The target is L-fucose mutarotase from Bacteroidota.

Target sequence: MQRFVLTLDLVDDPGLIERYLEAHRNIWPEIPAGIREVGITGMDIYRDGNRLVMIMQMPDSIDCDAAMERLATLPRQAEWEEFVGQFQQCDPGSTSAGKWRQMNRIFELPSPHNTSNNNNNDDHGK

Starting antibody Fv, with each chain numbered sequentially: VH: QVQLVQSGAEVKKPGASVKVSCKAFGYTFTDHRIHWVRQAPGQGLEWVGWIFPRFGKTNYAQKFQGRVTMTRDTSISTAYMELSRLRSDDTAVYYCARSSSKNGSLDIWGQGTMVTVSS VL: DIQMTQSPSSVSASVGDRVTIACRASESLMGRLNWYQQRPGKAPQLLIYAKSKLQSGVPSRFSGSGSGTDFTLTINSLQPEDFATYYCQQSTSYPWTFGGGTKLEIK

Folding the sequences together gives this model.
Amino acid sequence: MQRFVLTLDLVDDPGLIERYLEAHRNIWPEIPAGIREVGITGMDIYRDGNRLVMIMQMPDSIDCDAAMERLATLPRQAEWEEFVGQFQQCDPGSTSAGKWRQMNRIFELPSPHNTSNNNNNDDHGK
Amino acid sequence: QVQLVQSGAEVKKPGASVKVSCKAFGYTFTDHRIHWVRQAPGQGLEWVGWIFPRFGKTNYAQKFQGRVTMTRDTSISTAYMELSRLRSDDTAVYYCARSSSKNGSLDIWGQGTMVTVSS
Amino acid sequence: DIQMTQSPSSVSASVGDRVTIACRASESLMGRLNWYQQRPGKAPQLLIYAKSKLQSGVPSRFSGSGSGTDFTLTINSLQPEDFATYYCQQSTSYPWTFGGGTKLEIK
Repeated sequence: MQRFVLTLDLVDDPGLIERYLEAHRNIWPEIPAGIREVGITGMDIYRDGNRLVMIMQMPDSIDCDAAMERLATLPRQAEWEEFVGQFQQCDPGSTSAGKWRQMNRIFELPSPHNTSNNNNNDDHGK
Repeated sequence: QVQLVQSGAEVKKPGASVKVSCKAFGYTFTDHRIHWVRQAPGQGLEWVGWIFPRFGKTNYAQKFQGRVTMTRDTSISTAYMELSRLRSDDTAVYYCARSSSKNGSLDIWGQGTMVTVSS
Repeated sequence: DIQMTQSPSSVSASVGDRVTIACRASESLMGRLNWYQQRPGKAPQLLIYAKSKLQSGVPSRFSGSGSGTDFTLTINSLQPEDFATYYCQQSTSYPWTFGGGTKLEIK
């Protein structure tokens, strides 16, 4: 399972923020359909003030670059990106790839079975 | 016709400040971020940060936080980068560049401004 | 920060040769990889964006490929004007970072 954590700022205007939220409460049905079609299995968007955080998930077998490129060609996806662009701090005509930036991961909890310390077998130097 | 034109070369002493200008021609200035990228003599490219002229929002590389200030004047389509408390290792050519809506690439570059910091 | 590693740091080649320059990122770029050409004493110029798309006005002898963390710039049939330094750059996360450059010299 691949996981991507992305960020994007909204225009810091309460009226525009509310319209963005409403657009997602009544999302165009083509948008989630296209997202599922390219193999994205999870997508959550969170907000703190004007800052958005998206958590996106897909199987390791999916090439993320190819999936996102294909998604941009599916029904109403380009139209959706143009529509929501009015609410976002982005260049006019930006694609999702030009809008959303990956966040730096500063910590990952080590797996109990996936660290050198977790393997107290002293011959793991191979 | 689309171009970015920068102010001329500067020679400064350590501890001084420098302010470089970047004037945009041939496109709508408020539609694109202006990035600043520097290149020390004989070295590679280093991203300093950007300003989004429509909103005035900035983003600086952590290395420059607290020493760099990016501003703009939308009435004359001009972006500025000010770098304070100059050190000799700030000697570089400073470029402004416009980001494209094409995946954030830098599609138009200014000619560069040489800033020399020497005692 | 995403570290960008270019190889080779320099290459000597003749007019007409095919040259390949590699770029590796420390993290997946989601296809947000750009290539720039810088001639001596000049500003960089965009060649390739989104890993493989040619900027307007760039000759078709330039091509880009790759995915994830590994990317390649290929120049087919080198011309005299292609002797320059080439940089890869990621626009996936801040700070934006560049590879160390590859200087392409005439043999």

Every structure here, and every gain, loss or tie in binding, is computed rather than measured.

## Candidate 1

Is light E27L predicted to weaken or strengthen binding? It does neither, so the starting design remains the incumbent.

In CDR-L1, the glutamate hydrogen-bonds to target Q102, which leucine only grazes. New hydrogen bonds may compensate: light S28 and T92 bond to target Q102, although T92 stops packing against it, and the heavy K102 backbone bonds to target T95.

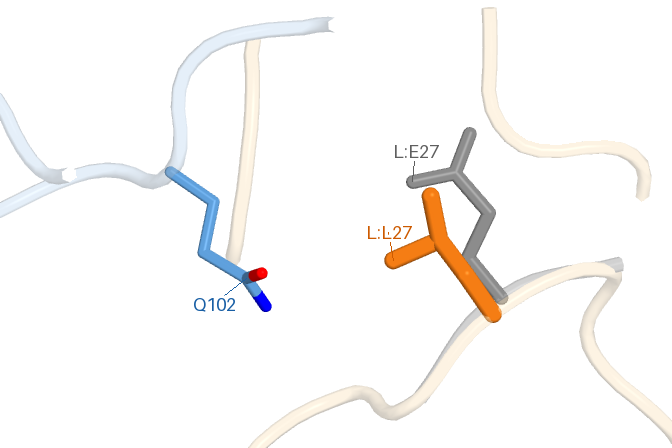
Light E27L beside target Q102, with the old side chain gray, the new one orange and the target blue. Only one of the repeated predictions is pictured each time, with dashes for its possible hydrogen bonds; the text counts only contacts that most of the models share.

## Candidate 2

True or false: heavy R54Y and the incumbent are predicted to bind about equally? False; the variant does far worse.

This CDR-H2 arginine only brushes target C90 and P92, yet with tyrosine the antibody cannot be placed reliably. Such light contacts do not explain the loss.

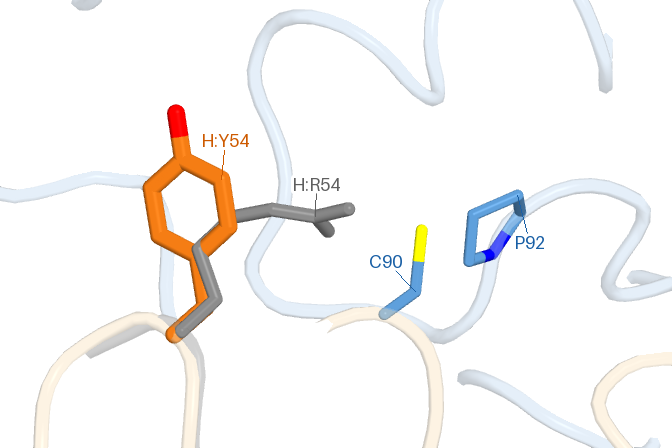
Heavy R54Y overlaid on the incumbent's pose, near target C90 and P92.

## Candidate 3

How does heavy F55R affect modelled binding? Very unfavourably.

The CDR-H2 phenylalanine rests against target V11 and Q89. Arginine yields no dependable pose, plausibly because a flexible, charged side chain is a poor replacement for a nonpolar ring beside valine.

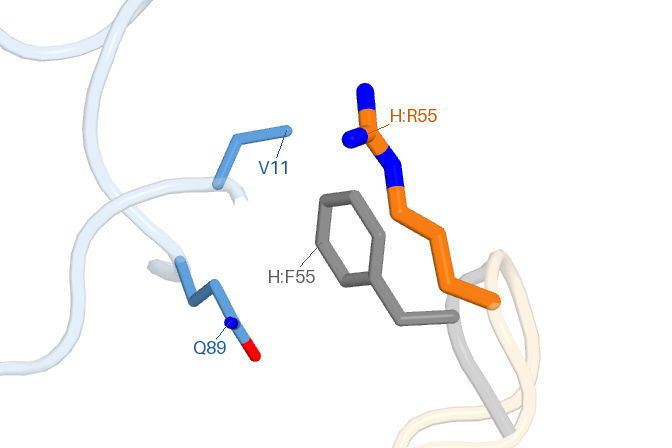
Heavy F55R with target V11 and Q89.

## Candidate 4

Does heavy F52T weaken or strengthen the predicted association? It weakens it.

Heavy F52, also in CDR-H2, lies against target Q89 and C90. The variant's placement is uncertain, but threonine is probably too small to cover the same surface.

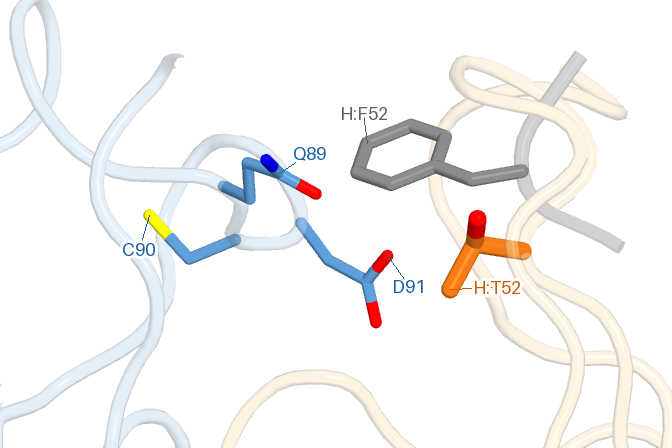
Heavy F52T with target Q89, C90 and D91.

## Candidate 5

Heavy F52Y roughly matches the incumbent in computed binding: true or false? False; it falls far behind.

Tyrosine keeps the ring that meets target Q89 and C90, yet no convincing complex emerges. Its added hydroxyl may lack room or a hydrogen-bond partner.

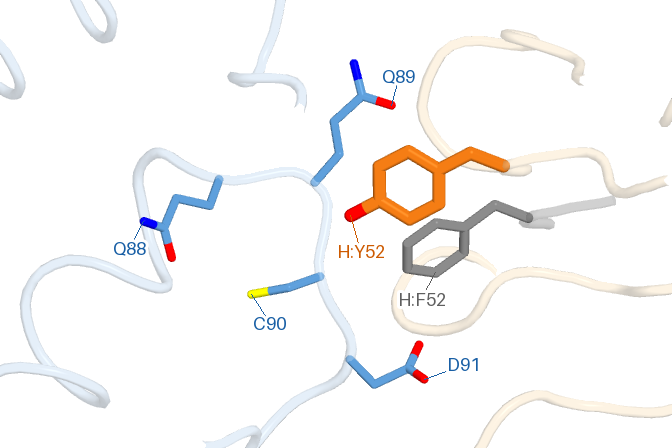
Heavy F52Y with target Q88, Q89, C90 and D91.

## Candidate 6

What is the expected effect of heavy K57N? Predicted binding suffers greatly.

This CDR-H2 lysine sits near target R51, so removing its charge might seem to relieve repulsion. Instead, asparagine leaves the pose unresolved. Target D9 is also nearby, and attraction to it may matter more.

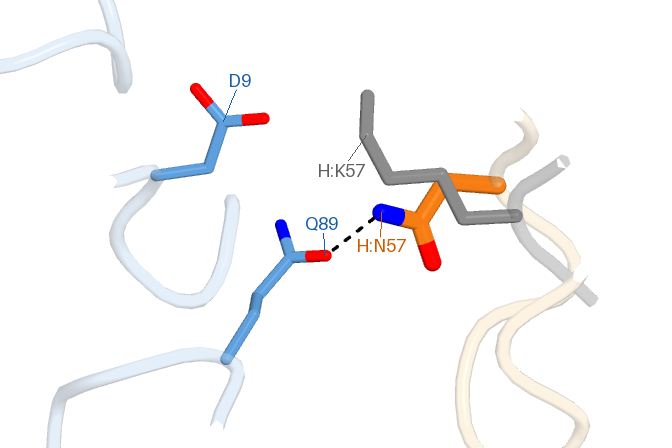
Heavy K57N with target D9 and Q89.

## Candidate 7

Does light M30Y loosen or tighten modelled binding? It loosens it sharply.

The CDR-L1 methionine nestles against a hydrophobic patch formed by target F4, L6 and C64. Tyrosine gives no trustworthy pose, suggesting that a rigid, bulky ring cannot fit where the flexible chain does.

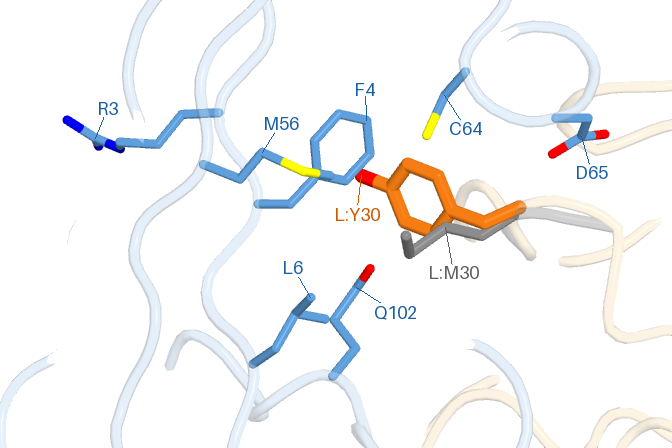
Light M30Y overlaid on the incumbent's pose, with target residues including F4, L6 and C64.

## Candidate 8

Is it true that heavy S100G leaves predicted binding about the same? No; the variant is predicted to bind better and becomes the incumbent.

Serine and glycine at this CDR-H3 position both make only glancing contact with target D91, so the contacts do not explain the gain. Glycine may let the loop adopt a more comfortable backbone shape.

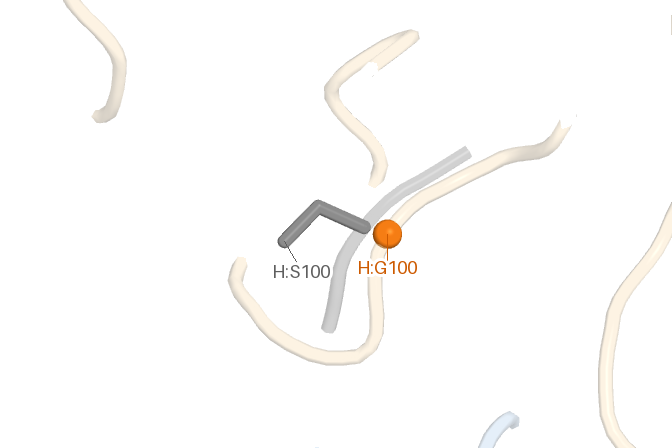
Heavy S100G, with no target residue close enough to draw.

## Candidate 9

With heavy S100G carried forward, what does light G31Q do? Computed binding deteriorates badly.

This CDR-L1 glycine hydrogen-bonds through its backbone to target D65. With glutamine there is no reliable pose; a side chain here may crowd the target or strain the loop.

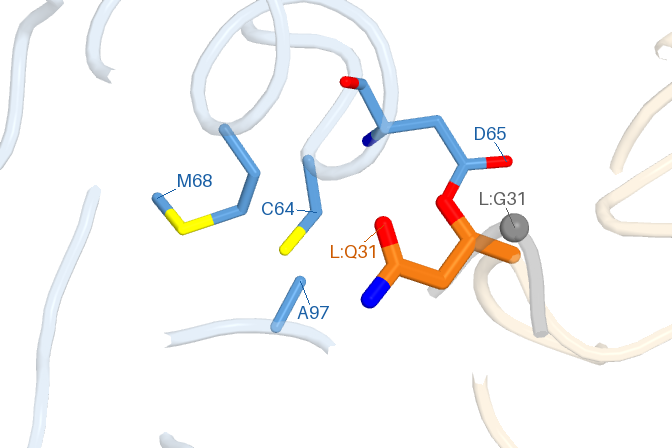
Light G31Q with target C64, D65, M68 and A97.

## Candidate 10

Is light R32Y expected to weaken or strengthen the association? It weakens it greatly.

The CDR-L1 arginine hydrogen-bonds to the backbone of target A97 and W100 and leans on A97. The variant cannot be positioned with confidence, and tyrosine's single hydroxyl probably cannot replace arginine's several hydrogen-bond donors.

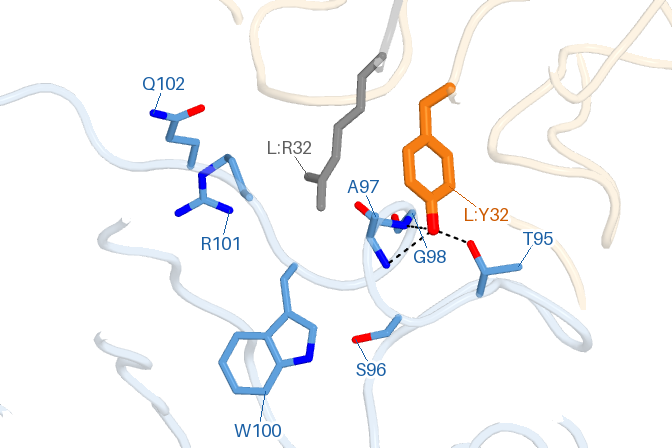
Light R32Y with target residues including A97 and W100.

## Candidate 11

True or false: heavy F52N and the incumbent have similar predicted affinity? False; the variant's is far lower.

The ring that covers target Q89 and C90 gives way to a small polar amide, and the pose becomes uncertain. As with threonine, lost packing is a likely cause.

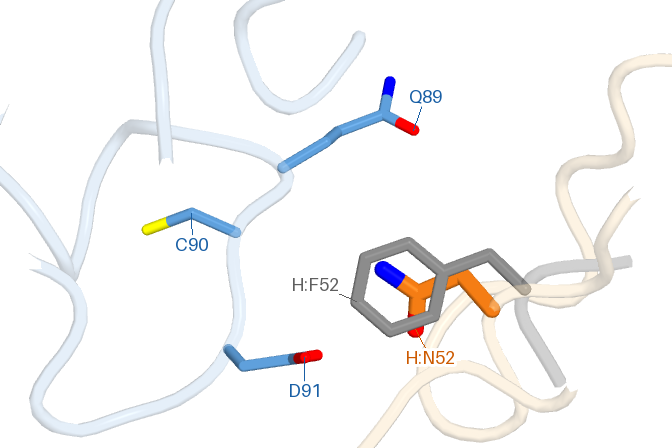
Heavy F52N with target Q89, C90 and D91.

## Candidate 12

How would you characterise light K51N? It is strongly unfavourable for modelled binding.

The CDR-L2 lysine forms a salt bridge with target D65. Asparagine, shorter and neutral, produces no well-defined complex, which suggests that the charge pair is an important anchor.

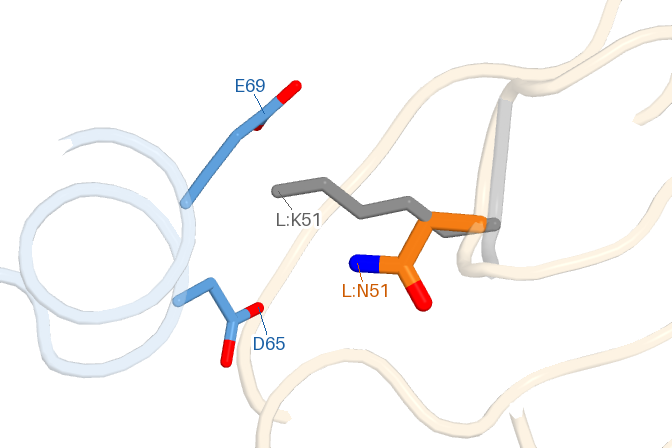
Light K51N overlaid on the incumbent's pose, near target D65 and E69.

## Candidate 13

Does heavy F52Y weaken or strengthen predicted binding now that heavy S100G is present? It again weakens it severely.

Phenylalanine still contacts target Q89 and C90, while tyrosine again leaves the placement in doubt. The CDR-H3 mutation apparently does nothing to accommodate the hydroxyl.

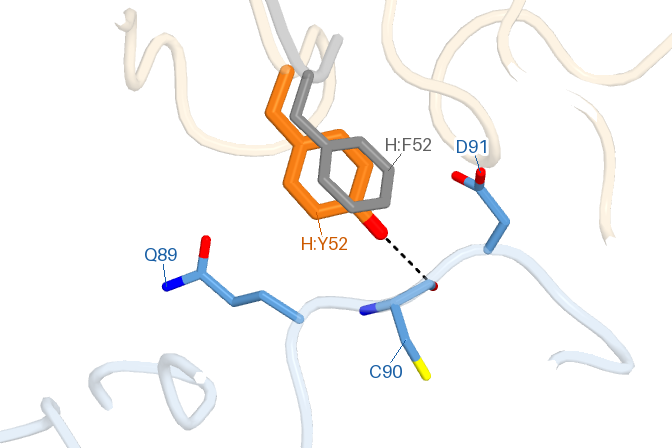
Heavy F52Y with target Q89, C90 and D91.

## Candidate 14

Heavy F52M is computed to bind about as well as the incumbent: true or false? False; it fares far worse.

Methionine preserves nonpolar character beside target Q89 and C90 but gives no credible pose. Hydrophobicity alone seems insufficient, and the flat shape of phenylalanine probably matters.

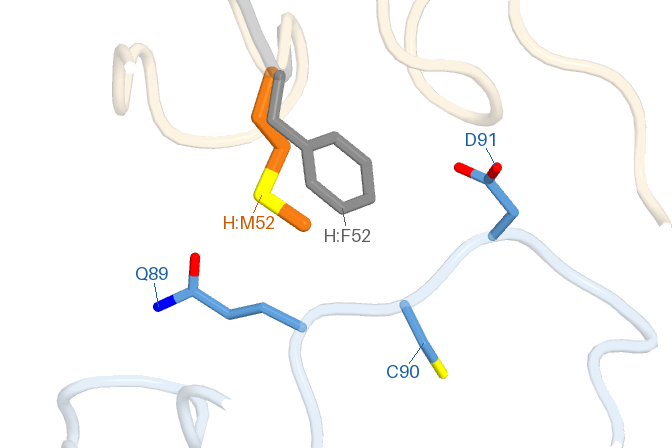
Heavy F52M with target Q89, C90 and D91.

## Candidate 15

What effect does light W96F have? Predicted binding improves greatly, and this variant becomes the incumbent.

Neither ring at this CDR-L3 position touches the target consistently, and a hydrogen bond from heavy S99 to target D91 disappears, so the contacts do not account for the gain. This position commonly lies where the heavy and light chains meet, and a smaller ring may let their loops settle more favourably.

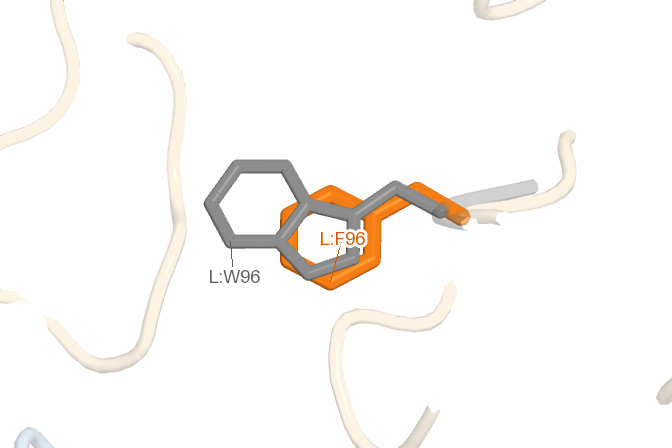
Light W96F, with no target residue near enough to show.

## Candidate 16

Added to heavy S100G and light W96F, does light G31A weaken or strengthen the modelled association? It weakens it drastically.

Alanine keeps the backbone hydrogen bond to target D65 and adds packing against it. However, light M30 loses its packing with target C64, light R32 with target A97, and light S93 with target Q102. Even a methyl group seems enough to displace the neighbours, consistent with the glutamine result.

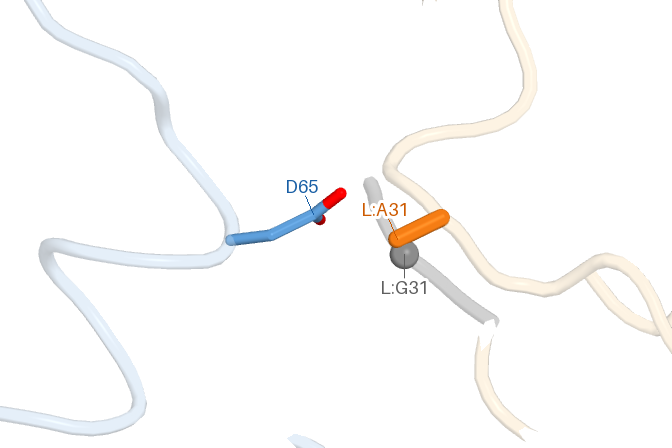
Light G31A with target D65.

## The resulting design

The best design carries heavy S100G/light W96F. It is predicted to bind far better than the start, with moderate confidence in the modelled interface.

Final sequence: VH: QVQLVQSGAEVKKPGASVKVSCKAFGYTFTDHRIHWVRQAPGQGLEWVGWIFPRFGKTNYAQKFQGRVTMTRDTSISTAYMELSRLRSDDTAVYYCARSGSKNGSLDIWGQGTMVTVSS VL: DIQMTQSPSSVSASVGDRVTIACRASESLMGRLNWYQQRPGKAPQLLIYAKSKLQSGVPSRFSGSGSGTDFTLTINSLQPEDFATYYCQQSTSYPFTFGGGTKLEIK

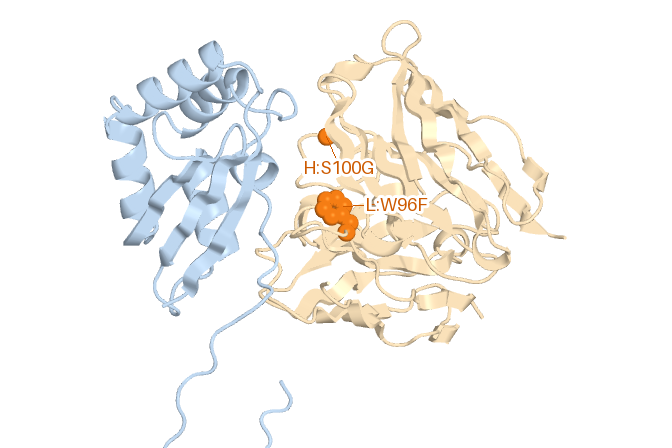
The whole final complex, with the target pale blue, the binder pale orange and the side chains that differ from the start as orange spheres.

## What the target wants

On the heavy chain, the predictions favour phenylalanine at both 52 and 55, the first against target C90 and the second against target V11 and Q89. They also favour heavy K57, which in the final complex forms a salt bridge with target D9 despite the nearby target R51.

On the light chain, they favour flexible, nonpolar M30 on target F4, L6 and C64, glycine at 31 beside target D65, and R32 bonding to the backbone of target A97 and W100. Light K51 and K53 supply positive charges for target D65 and E69, while light T92, S93 and Y94 engage target R101, Q102 and N104. Of these five light residues, only K51 is tested by mutation.

The predicted gains come from smaller residues with little direct contact: glycine at heavy 100 and phenylalanine at light 96. Sparse contact does not make a position safe to change, however, as heavy R54Y shows. Light 27 tolerates leucine, but the predictions argue against replacing either CDR-H2 phenylalanine, neutralising heavy K57 or light K51, putting tyrosine at light 30 or 32, or adding a side chain at light 31.